Designing a minibinder against Phytophthora protein aardvark

The surface covered here is a largely helical face near the N-terminal end of our target, protein aardvark from Phytophthora (the sequence may be just one domain of it). It mixes small and hydrophobic side chains with aromatic, polar and charged ones. The binder has 68 residues, with a run of aspartates between its first and third helices. All structures and binding outcomes described here are computed, not measured.

Target sequence: MTETNRQRILDANGIDAVLSAMQAFPQHSGVQKRSCWALLTLAGSDLMCDNIAMRGGLGAIIAAMLNCPADEHVQHYGSWALVNLLSGTERLQNFARREGVQEIAQAAHACFPEHEGIQEKTLEILRLLG

Starting binder: MRKFIKKRKSKKFLRTLIKILRAAIAAIEEDDDDDDDDDDGFSKEERKEFIEILKELIEDIERLLKKQ

Computed backbone of the complex, before any changes:
């Protein structure tokens, strides 16, 4: 049986390990930005987005962006991962609205006016949640 | 952030995280790189990048573990 590389990471408990590292070091911007980047890379399929969300990944990314508001990598990778996770389901969009993601996106947009990636992804978040 | 006693902060727990992250790297490093990974959309370049991200994450955790 041939397994995809994303499936191999999932079977090795890679998502859970990344999320656990985020929970263990919530204020460490290096851990948070690398974790957001890892989750973003995995969030390239609906199946993986569902798995990330089911394990609490949306909340973890929200927490990373709240804990590291001045780190442009956390805001960039975090907002991009949020776009991917929110694009497929109204349920996750409703959760994000309740968790204050609109305000988080607005803050990142205002804080990094010259960062094209953050500008693009935060506006897309606001469009999805509008 | 204050944490109640949860096993997520112990040195043993952090070593377990590192072990799991290394296993995830090993699971995709031993894959035959000659074949296209189009089924999951994970390019050879993205896979190498992801491995590097996890290695750097492990280094961060190891550095933090030494401070505890």
């Amino acid at each position: 049986m041939t397994e995809t590389n994303r499936q191999r990471i999932l079977d090795a408990n890679g998502i859970d390990a990344v999320l656990s590292a985020m929970q263990a070091f919530p204020q460490h911007s290096g851990v948070q930005k690398r974790s957001c980047w890892a989750l973003l890379t995995l969030a390239g399929s609906d199946l993986m987005c569902d798995n990330i969300a089911m394990r609490g990944g949306l909340g973890a990314i929200i927490a990373a962006m709240l804990n590291c508001p001045a780190d442009e990598h956390v805001q960039h990778y975090g907002s991009w991962a949020l776009v991917n996770l929110l694009s497929g389901t109204e349920r996750l969009q409703n959760f994000a609205r309740r968790e204050g993601v609109q305000e988080i996106a607005q803050a990142a947009h205002a804080c990094f006016p010259e960062h094209e990636g953050i500008q693009e992804k935060t506006l897309e978040i606001l469009r999805l949640l509008g | 952030m204050r944490k109640f006693i949860k096993k997520r902060k112990s040195k043993k727990f952090l070593r377990t995280l590192i072990k799991i992250l290394r296993a995830a790297i090993a699971a995709i490093e031993e894959d035959d790189d000659d074949d296209d990974d189009d089924d999951d959309g994970f390019s050879k370049e993205e896979r190498k990048e992801f491995i590097e991200i996890l290695k750097e994450l492990i280094e961060d955790i190891e550095r933090l573990l030494k401070k505890q």

Each candidate is built on the current lead and compared with it, beginning with the starting binder. Edits always refer to the binder.

1. With p.Asp40Asn, p.Phe50Tyr, p.Leu57Phe and p.Ile61Ala, the candidate is predicted to bind far worse. It has no reliable pose, so only the old contacts offer clues. Binder Phe50 sits against target Ile9, Ala38, Thr41 and Leu42, where an added hydroxyl may lack a partner. The other edits remove a charge near target Arg6, add bulk at target Val31 and trim a marginal contact. Any could contribute.

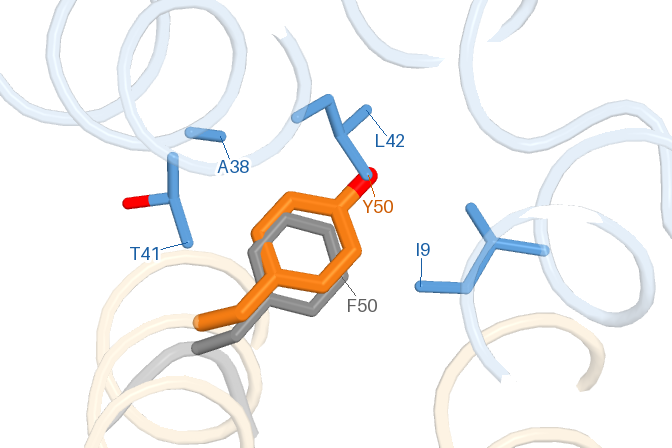
The p.Phe50Tyr edit, overlaid on the earlier pose by target Ile9, Ala38, Thr41 and Leu42, with the old side chain gray, the new one orange and target residues blue. These views use one predicted model apiece and draw its polar contacts as dashes; the discussion ignores those that don't recur across predictions.

2. Combining p.Leu21Tyr, p.Asp40Asn, p.Glu46Ala and p.Ile53Leu is expected to give a much weaker binder. No dependable placement emerges. In the lead, binder Leu21 rests on target Ala17, and Ile53 on target Arg34, Trp37 and Ala38; a ring or different branching might fit poorly there. Binder Asp40 again loses its charge, but never alone, so its role stays uncertain.

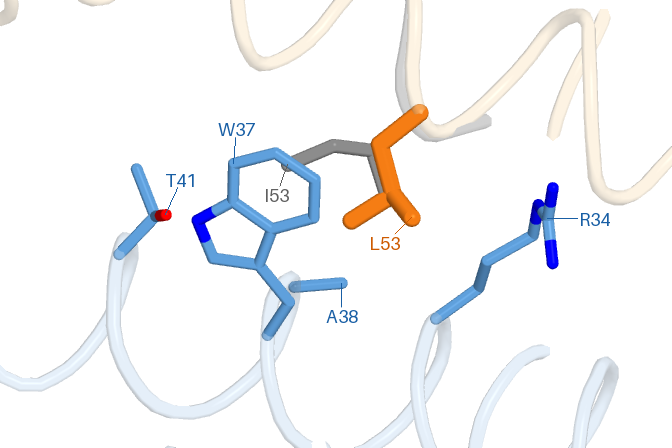
The p.Ile53Leu edit, overlaid on the earlier pose beside target Arg34, Trp37, Ala38 and Thr41.

3. The pair p.Lys9Val and p.Leu64Ile is predicted to bind about as well as the lead, which stays. Binder Ile64 keeps the leucine's contacts with target Phe25 and His28, suggesting either shape suits these rings. Binder Val9 gains a contact with target Ala24, while binder Arg8 loses its hydrogen bond to target Gln23.

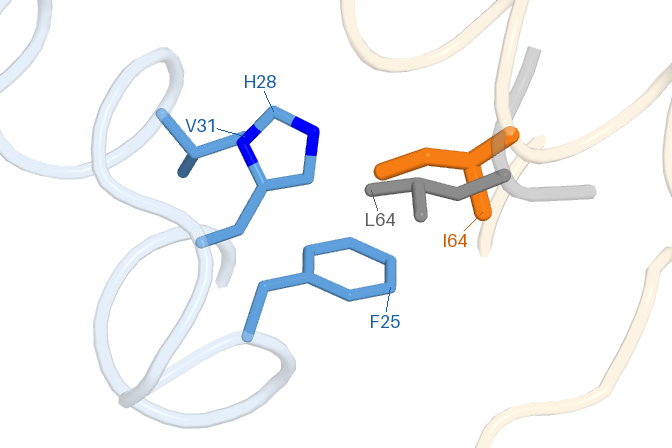
The p.Leu64Ile edit beside target Phe25, His28 and Val31.

4. A much weaker binder is expected from p.Ile28His with p.Phe42Gln. The candidate cannot be placed with confidence. Binder Ile28, in the first helix, covers target Asn5 and Ile9, while Phe42, in a loop, lies on target Asn5, Arg6 and Thr41. Both replacements are more polar, so a plausible cost is the loss of hydrophobic cover over this patch.

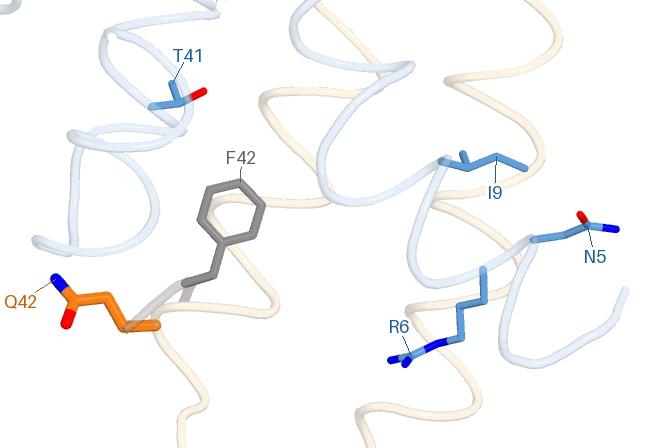
The p.Phe42Gln edit beside target Asn5, Arg6, Ile9 and Thr41.

5. The candidate carrying p.Arg8Asn, p.Asp31Pro, p.Asp40Gln and p.Ile53Tyr is predicted to bind far worse. Its pose is unresolved. Proline cannot make binder Asp31's salt bridge to target Arg8, and tyrosine may crowd the target helix bearing Arg34, Trp37 and Ala38. The other edits alter hydrogen-bonding residues near target Gln23 and Asn5, leaving several possible causes.

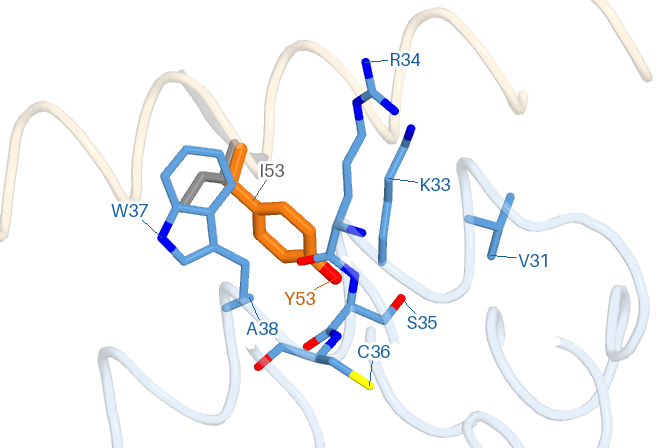
The p.Ile53Tyr edit, overlaid on the earlier pose along the target segment that includes Arg34, Trp37 and Ala38.

6. Together, p.Ile20Val and p.Ile61Tyr are expected to make a far weaker binder. There is no trustworthy pose to inspect. Binder Ile20 contacts target Asn13 and Ala17, and valine is one carbon smaller and less favorable in a helix. Binder Ile61 only grazes target Ala21 and Phe25, so tyrosine might disturb either the interface or the binder's own packing.

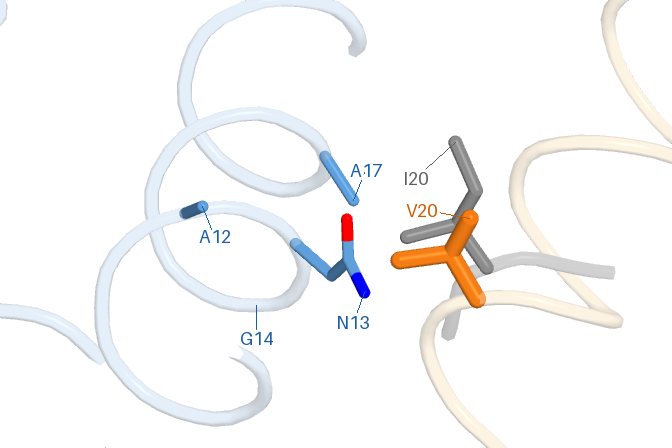
The p.Ile20Val edit beside target Ala12, Asn13, Gly14 and Ala17.

7. Predicted binding is essentially unchanged by p.Arg8Val and p.Leu64Ile, and the lead stays. Binder Val8 makes no lasting target contact, giving up the arginine's hydrogen bond to target Gln23, which therefore looks dispensable. Binder Ile64 once again sits against target Phe25 and His28.

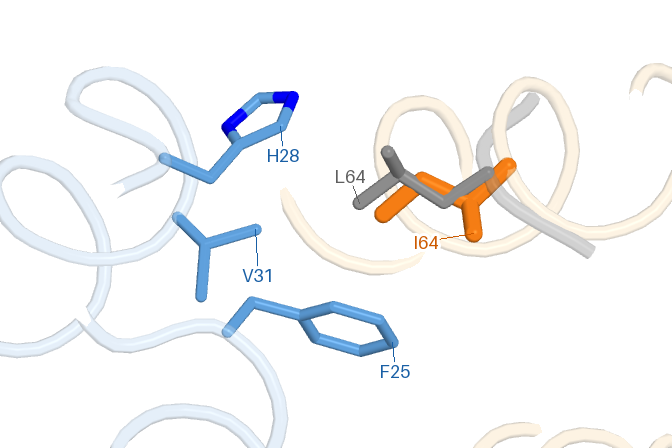
The p.Leu64Ile edit with target Phe25, His28 and Val31.

8. With p.Asp31Tyr, p.Phe42Ile, p.Glu56Ser and p.Leu57Ile, the candidate is predicted to bind much worse. No convincing complex results. The edits remove the acids behind two salt bridges, binder Asp31 to target Arg8 and binder Glu56 to target Arg34. They also reshape the hydrophobic side chains near target Arg6 and Val31. Charge pairing and shape could both matter.

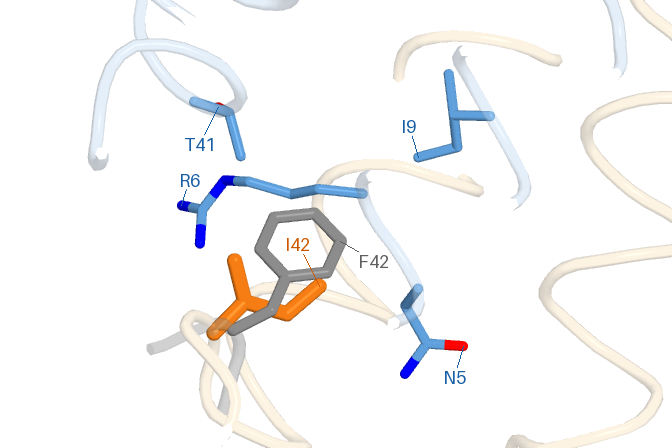
The p.Phe42Ile edit, overlaid on the earlier pose near target Asn5, Arg6, Ile9 and Thr41.

9. The edits p.Met1Ile and p.Arg47Lys yield what is expected to be a far weaker binder. Binder position 1 has no persistent target contact either way, and position 47 only brushes target Asn5. Elsewhere, binder Gly41 gains a backbone hydrogen bond to target Arg6, binder Phe42 reaches target Leu42, and the bond to target Gln23 disappears. These contacts do not explain the drop.

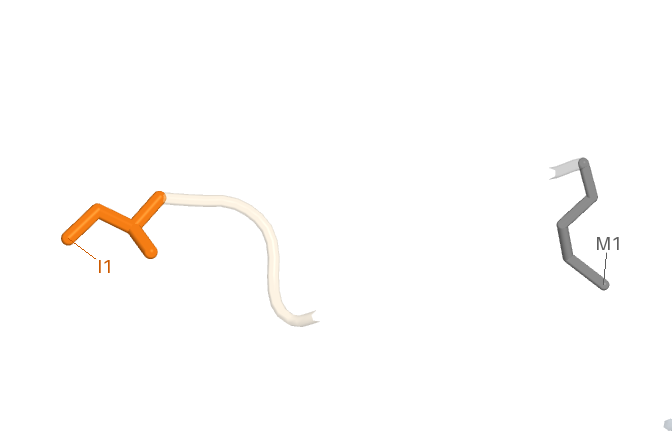
The p.Met1Ile edit, with the old binder overlaid on the new pose and no target residue near enough to draw.

10. Pairing p.Leu14Ile with p.Leu54Lys gives a candidate predicted to bind far worse. Its position on the target is uncertain. Binder Leu14 leans on target Phe25, and isoleucine moves the branch closer to the backbone. Binder Leu54 is just within reach of target Val18 and Ala38, nonpolar surroundings where a lysine charge could be costly.

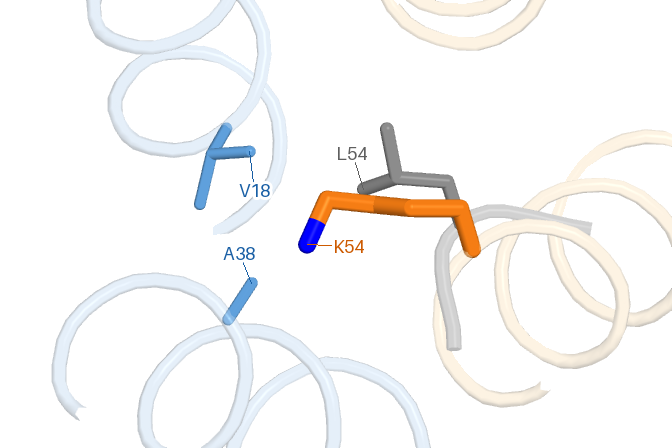
The p.Leu54Lys edit, overlaid on the earlier pose near target Val18 and Ala38.

11. With p.Arg8Gln and p.Asp37Tyr, the candidate is expected to be neither a stronger nor a weaker binder, so the lead stays. Binder Gln8 lets go of target Gln23 and only skims target Ala24. Position 37 has no regular contact before or after, while binder Gly41 gains a backbone hydrogen bond to target Arg6. Again the Gln23 bond seems optional.

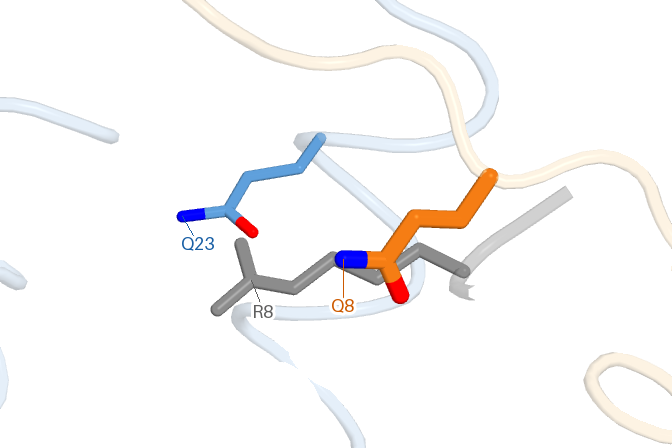
The p.Arg8Gln edit beside target Gln23.

12. A far weaker binder is expected from p.Ile20Val, p.Ile28Tyr, p.Ile53Glu and p.Leu64Thr. No reliable pose is found. Four hydrophobic contacts change at once, including a new charge beside target Trp37 and Ala38 and a short polar side chain at target Phe25. Valine at binder position 20 has now accompanied two large losses, both times with other edits.

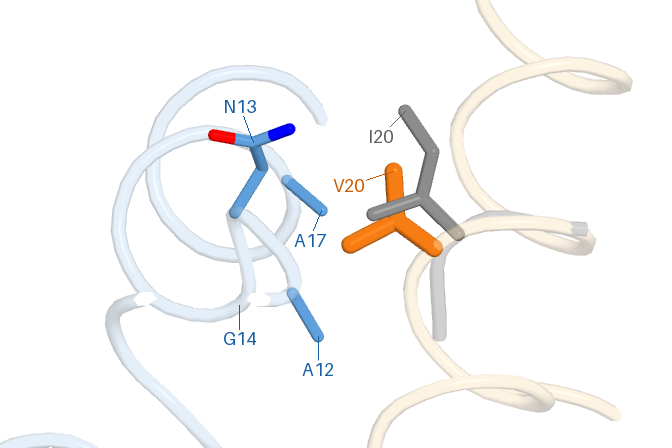
The p.Ile20Val edit, overlaid on the earlier pose beside target Ala12, Asn13, Gly14 and Ala17.

13. The candidate with p.Ile20Arg, p.Ala24Thr, p.Glu52Lys and p.Ile53Ala is predicted to bind better and becomes the current lead, carrying all four edits forward. Binder Thr24 packs against target Ile9 and Gly14, whereas alanine only grazed Ala12 and Gly14. Binder Ala53 keeps target Trp37 and Ala38 but releases Arg34, and binder Lys52 and Glu56 now meet Trp37. A smaller residue at 53 may let its neighbors settle around that ring, though no edit can be credited alone. Binder Arg20 retains just a light touch on target Ala17. Elsewhere, binder Phe13 reaches target Ala24, binder Phe42 gains target Leu42, and both Phe42 and Phe50 leave target Thr41.

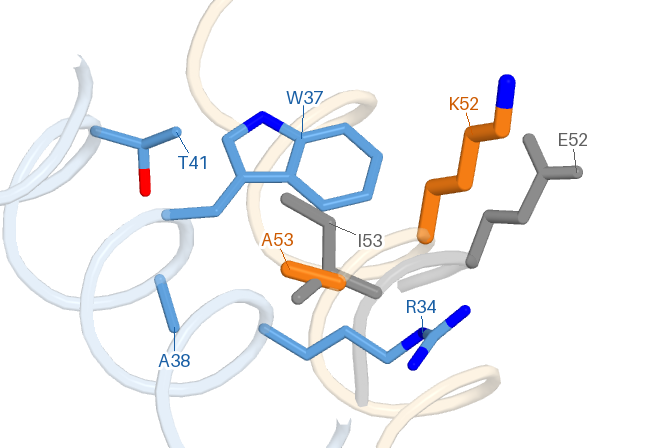
The p.Ile53Ala and p.Glu52Lys edits beside target Arg34, Trp37, Ala38 and Thr41.

14. Adding p.Leu21Arg and p.Ile61Gly gives a candidate predicted to bind much worse than the new lead. It finds no well-defined pose. Arginine brings bulk and charge to binder Leu21's nonpolar contact with target Ala17. Glycine removes a side chain near target Ala21 and Phe25 and may loosen the binder's third helix.

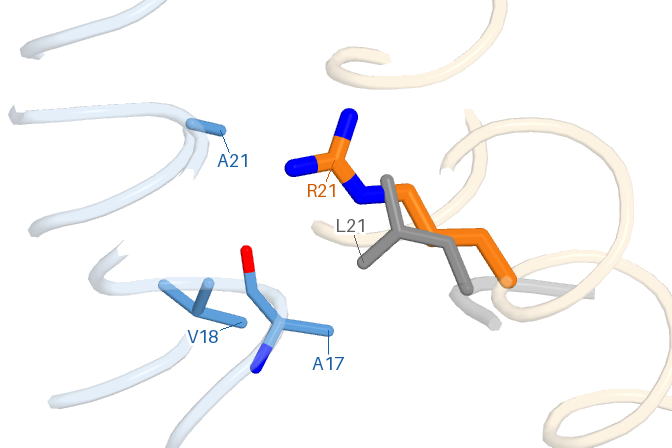
The p.Leu21Arg edit, overlaid on the earlier pose near target Ala17, Val18 and Ala21.

15. The set p.Leu14Val, p.Arg20Phe, p.Thr24Tyr and p.Ala53Thr is expected to produce a much weaker binder. Its placement is unreliable. Binder Thr24 faces target Ile9 and Gly14, where the helices probably pass too close for tyrosine. Threonine at 53 restores branching against target Trp37 and Ala38, valine shortens the reach to target Phe25, and phenylalanine adds a ring near target Ala17. Their effects cannot be separated.

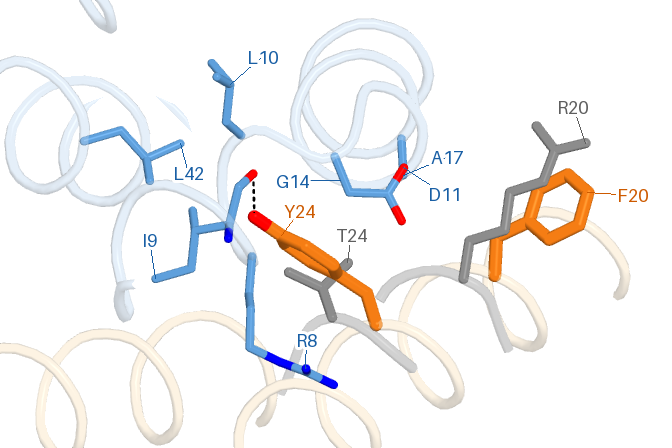
The p.Thr24Tyr and p.Arg20Phe edits near target Arg8, Ile9, Gly14 and Ala17.

16. The candidate with p.Asp39Tyr and p.Asp60Glu is predicted to bind much as the lead does, and neither edit is kept. Binder Glu60 preserves the aspartate's contact with target Gly30 and its salt bridge to target Arg34, so either acid seems to serve. Binder Tyr39 rests on target Thr4, and binder Arg20 and Arg47 settle against target Ala17 and Asn5, respectively, without a net gain.

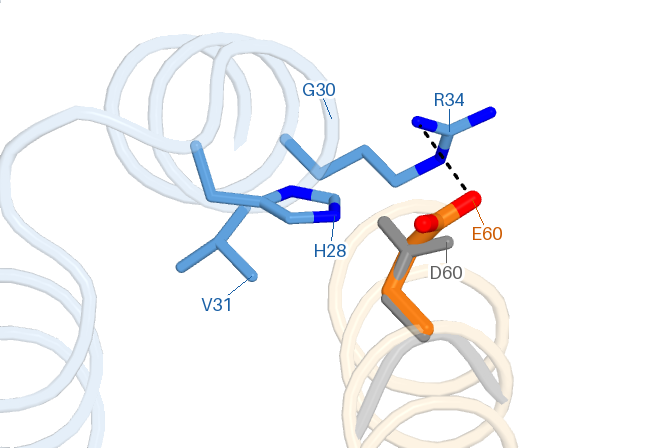
The p.Asp60Glu edit beside target His28, Gly30, Val31 and Arg34.

17. With p.Asp39Leu and p.Glu46Asp, the candidate is expected to be a stronger binder and takes the lead. Binder Leu39 loses the aspartate's faint contacts with target Thr4 and Asn5, and binder Asp46 still only brushes target Thr41. The gains lie nearby: binder Asp36 hydrogen bonds through its backbone to target Arg6, and binder Asp37 meets target Thr4 and bonds to the Asn5 backbone. Binder Phe13 leaves target Ala24. The benefit may be indirect, through a rearrangement of the acidic segment.

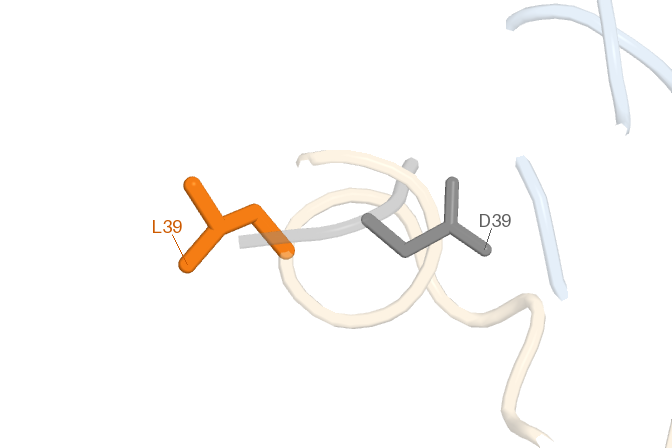
The p.Asp39Leu edit, with the old binder overlaid on the new pose and no target residue near enough to draw.

Candidate 17 is the best overall and is predicted to bind better than the starting binder, with a confidently modelled interface. It carries p.Ile20Arg, p.Ala24Thr, p.Asp39Leu, p.Glu46Asp, p.Glu52Lys and p.Ile53Ala.

Final binder: MRKFIKKRKSKKFLRTLIKRLRATIAAIEEDDDDDDDDLDGFSKEDRKEFIKALKELIEDIERLLKKQ

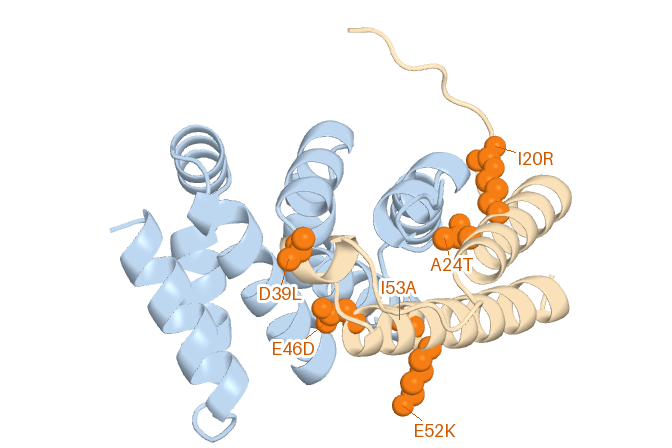
The whole final complex, with the target pale blue, the binder pale orange and side chains that differ from the start as orange spheres.

So what does this target want? The predictions favor hydrophobic cover along its helices: binder Phe42 and Phe50 over target Ile9 and Leu42, Ile28 at target Asn5 and Ile9, Leu17 and Leu21 at target Ala17, and Leu57 at target Ala21 and Val31. Target Phe25 takes binder Leu14 and either leucine or isoleucine at 64. Small residues appear to suit the close approaches, with binder Thr24 at target Gly14 and Ala53 at target Trp37 and Ala38.

Around that core, the predictions favor acids facing the target's arginines. Binder Glu56 and an acid at 60 pair with target Arg34, while binder Glu49 hydrogen bonds to target Trp37. In the final model, binder Asp37 and Asp40 pair with target Arg6, although Asp40 also lies near the like charge of target Asp46. Binder position 8 appears tolerant.

The changes to avoid are polar or charged replacements in the hydrophobic core, large rings at binder positions 24 and 53, and removal of the acids facing target Arg34. Even conservative swaps at binder positions 14, 20 and 57 appear in candidates predicted to bind far worse. Since every candidate combines edits, these are patterns in the predictions rather than proven rules for single residues.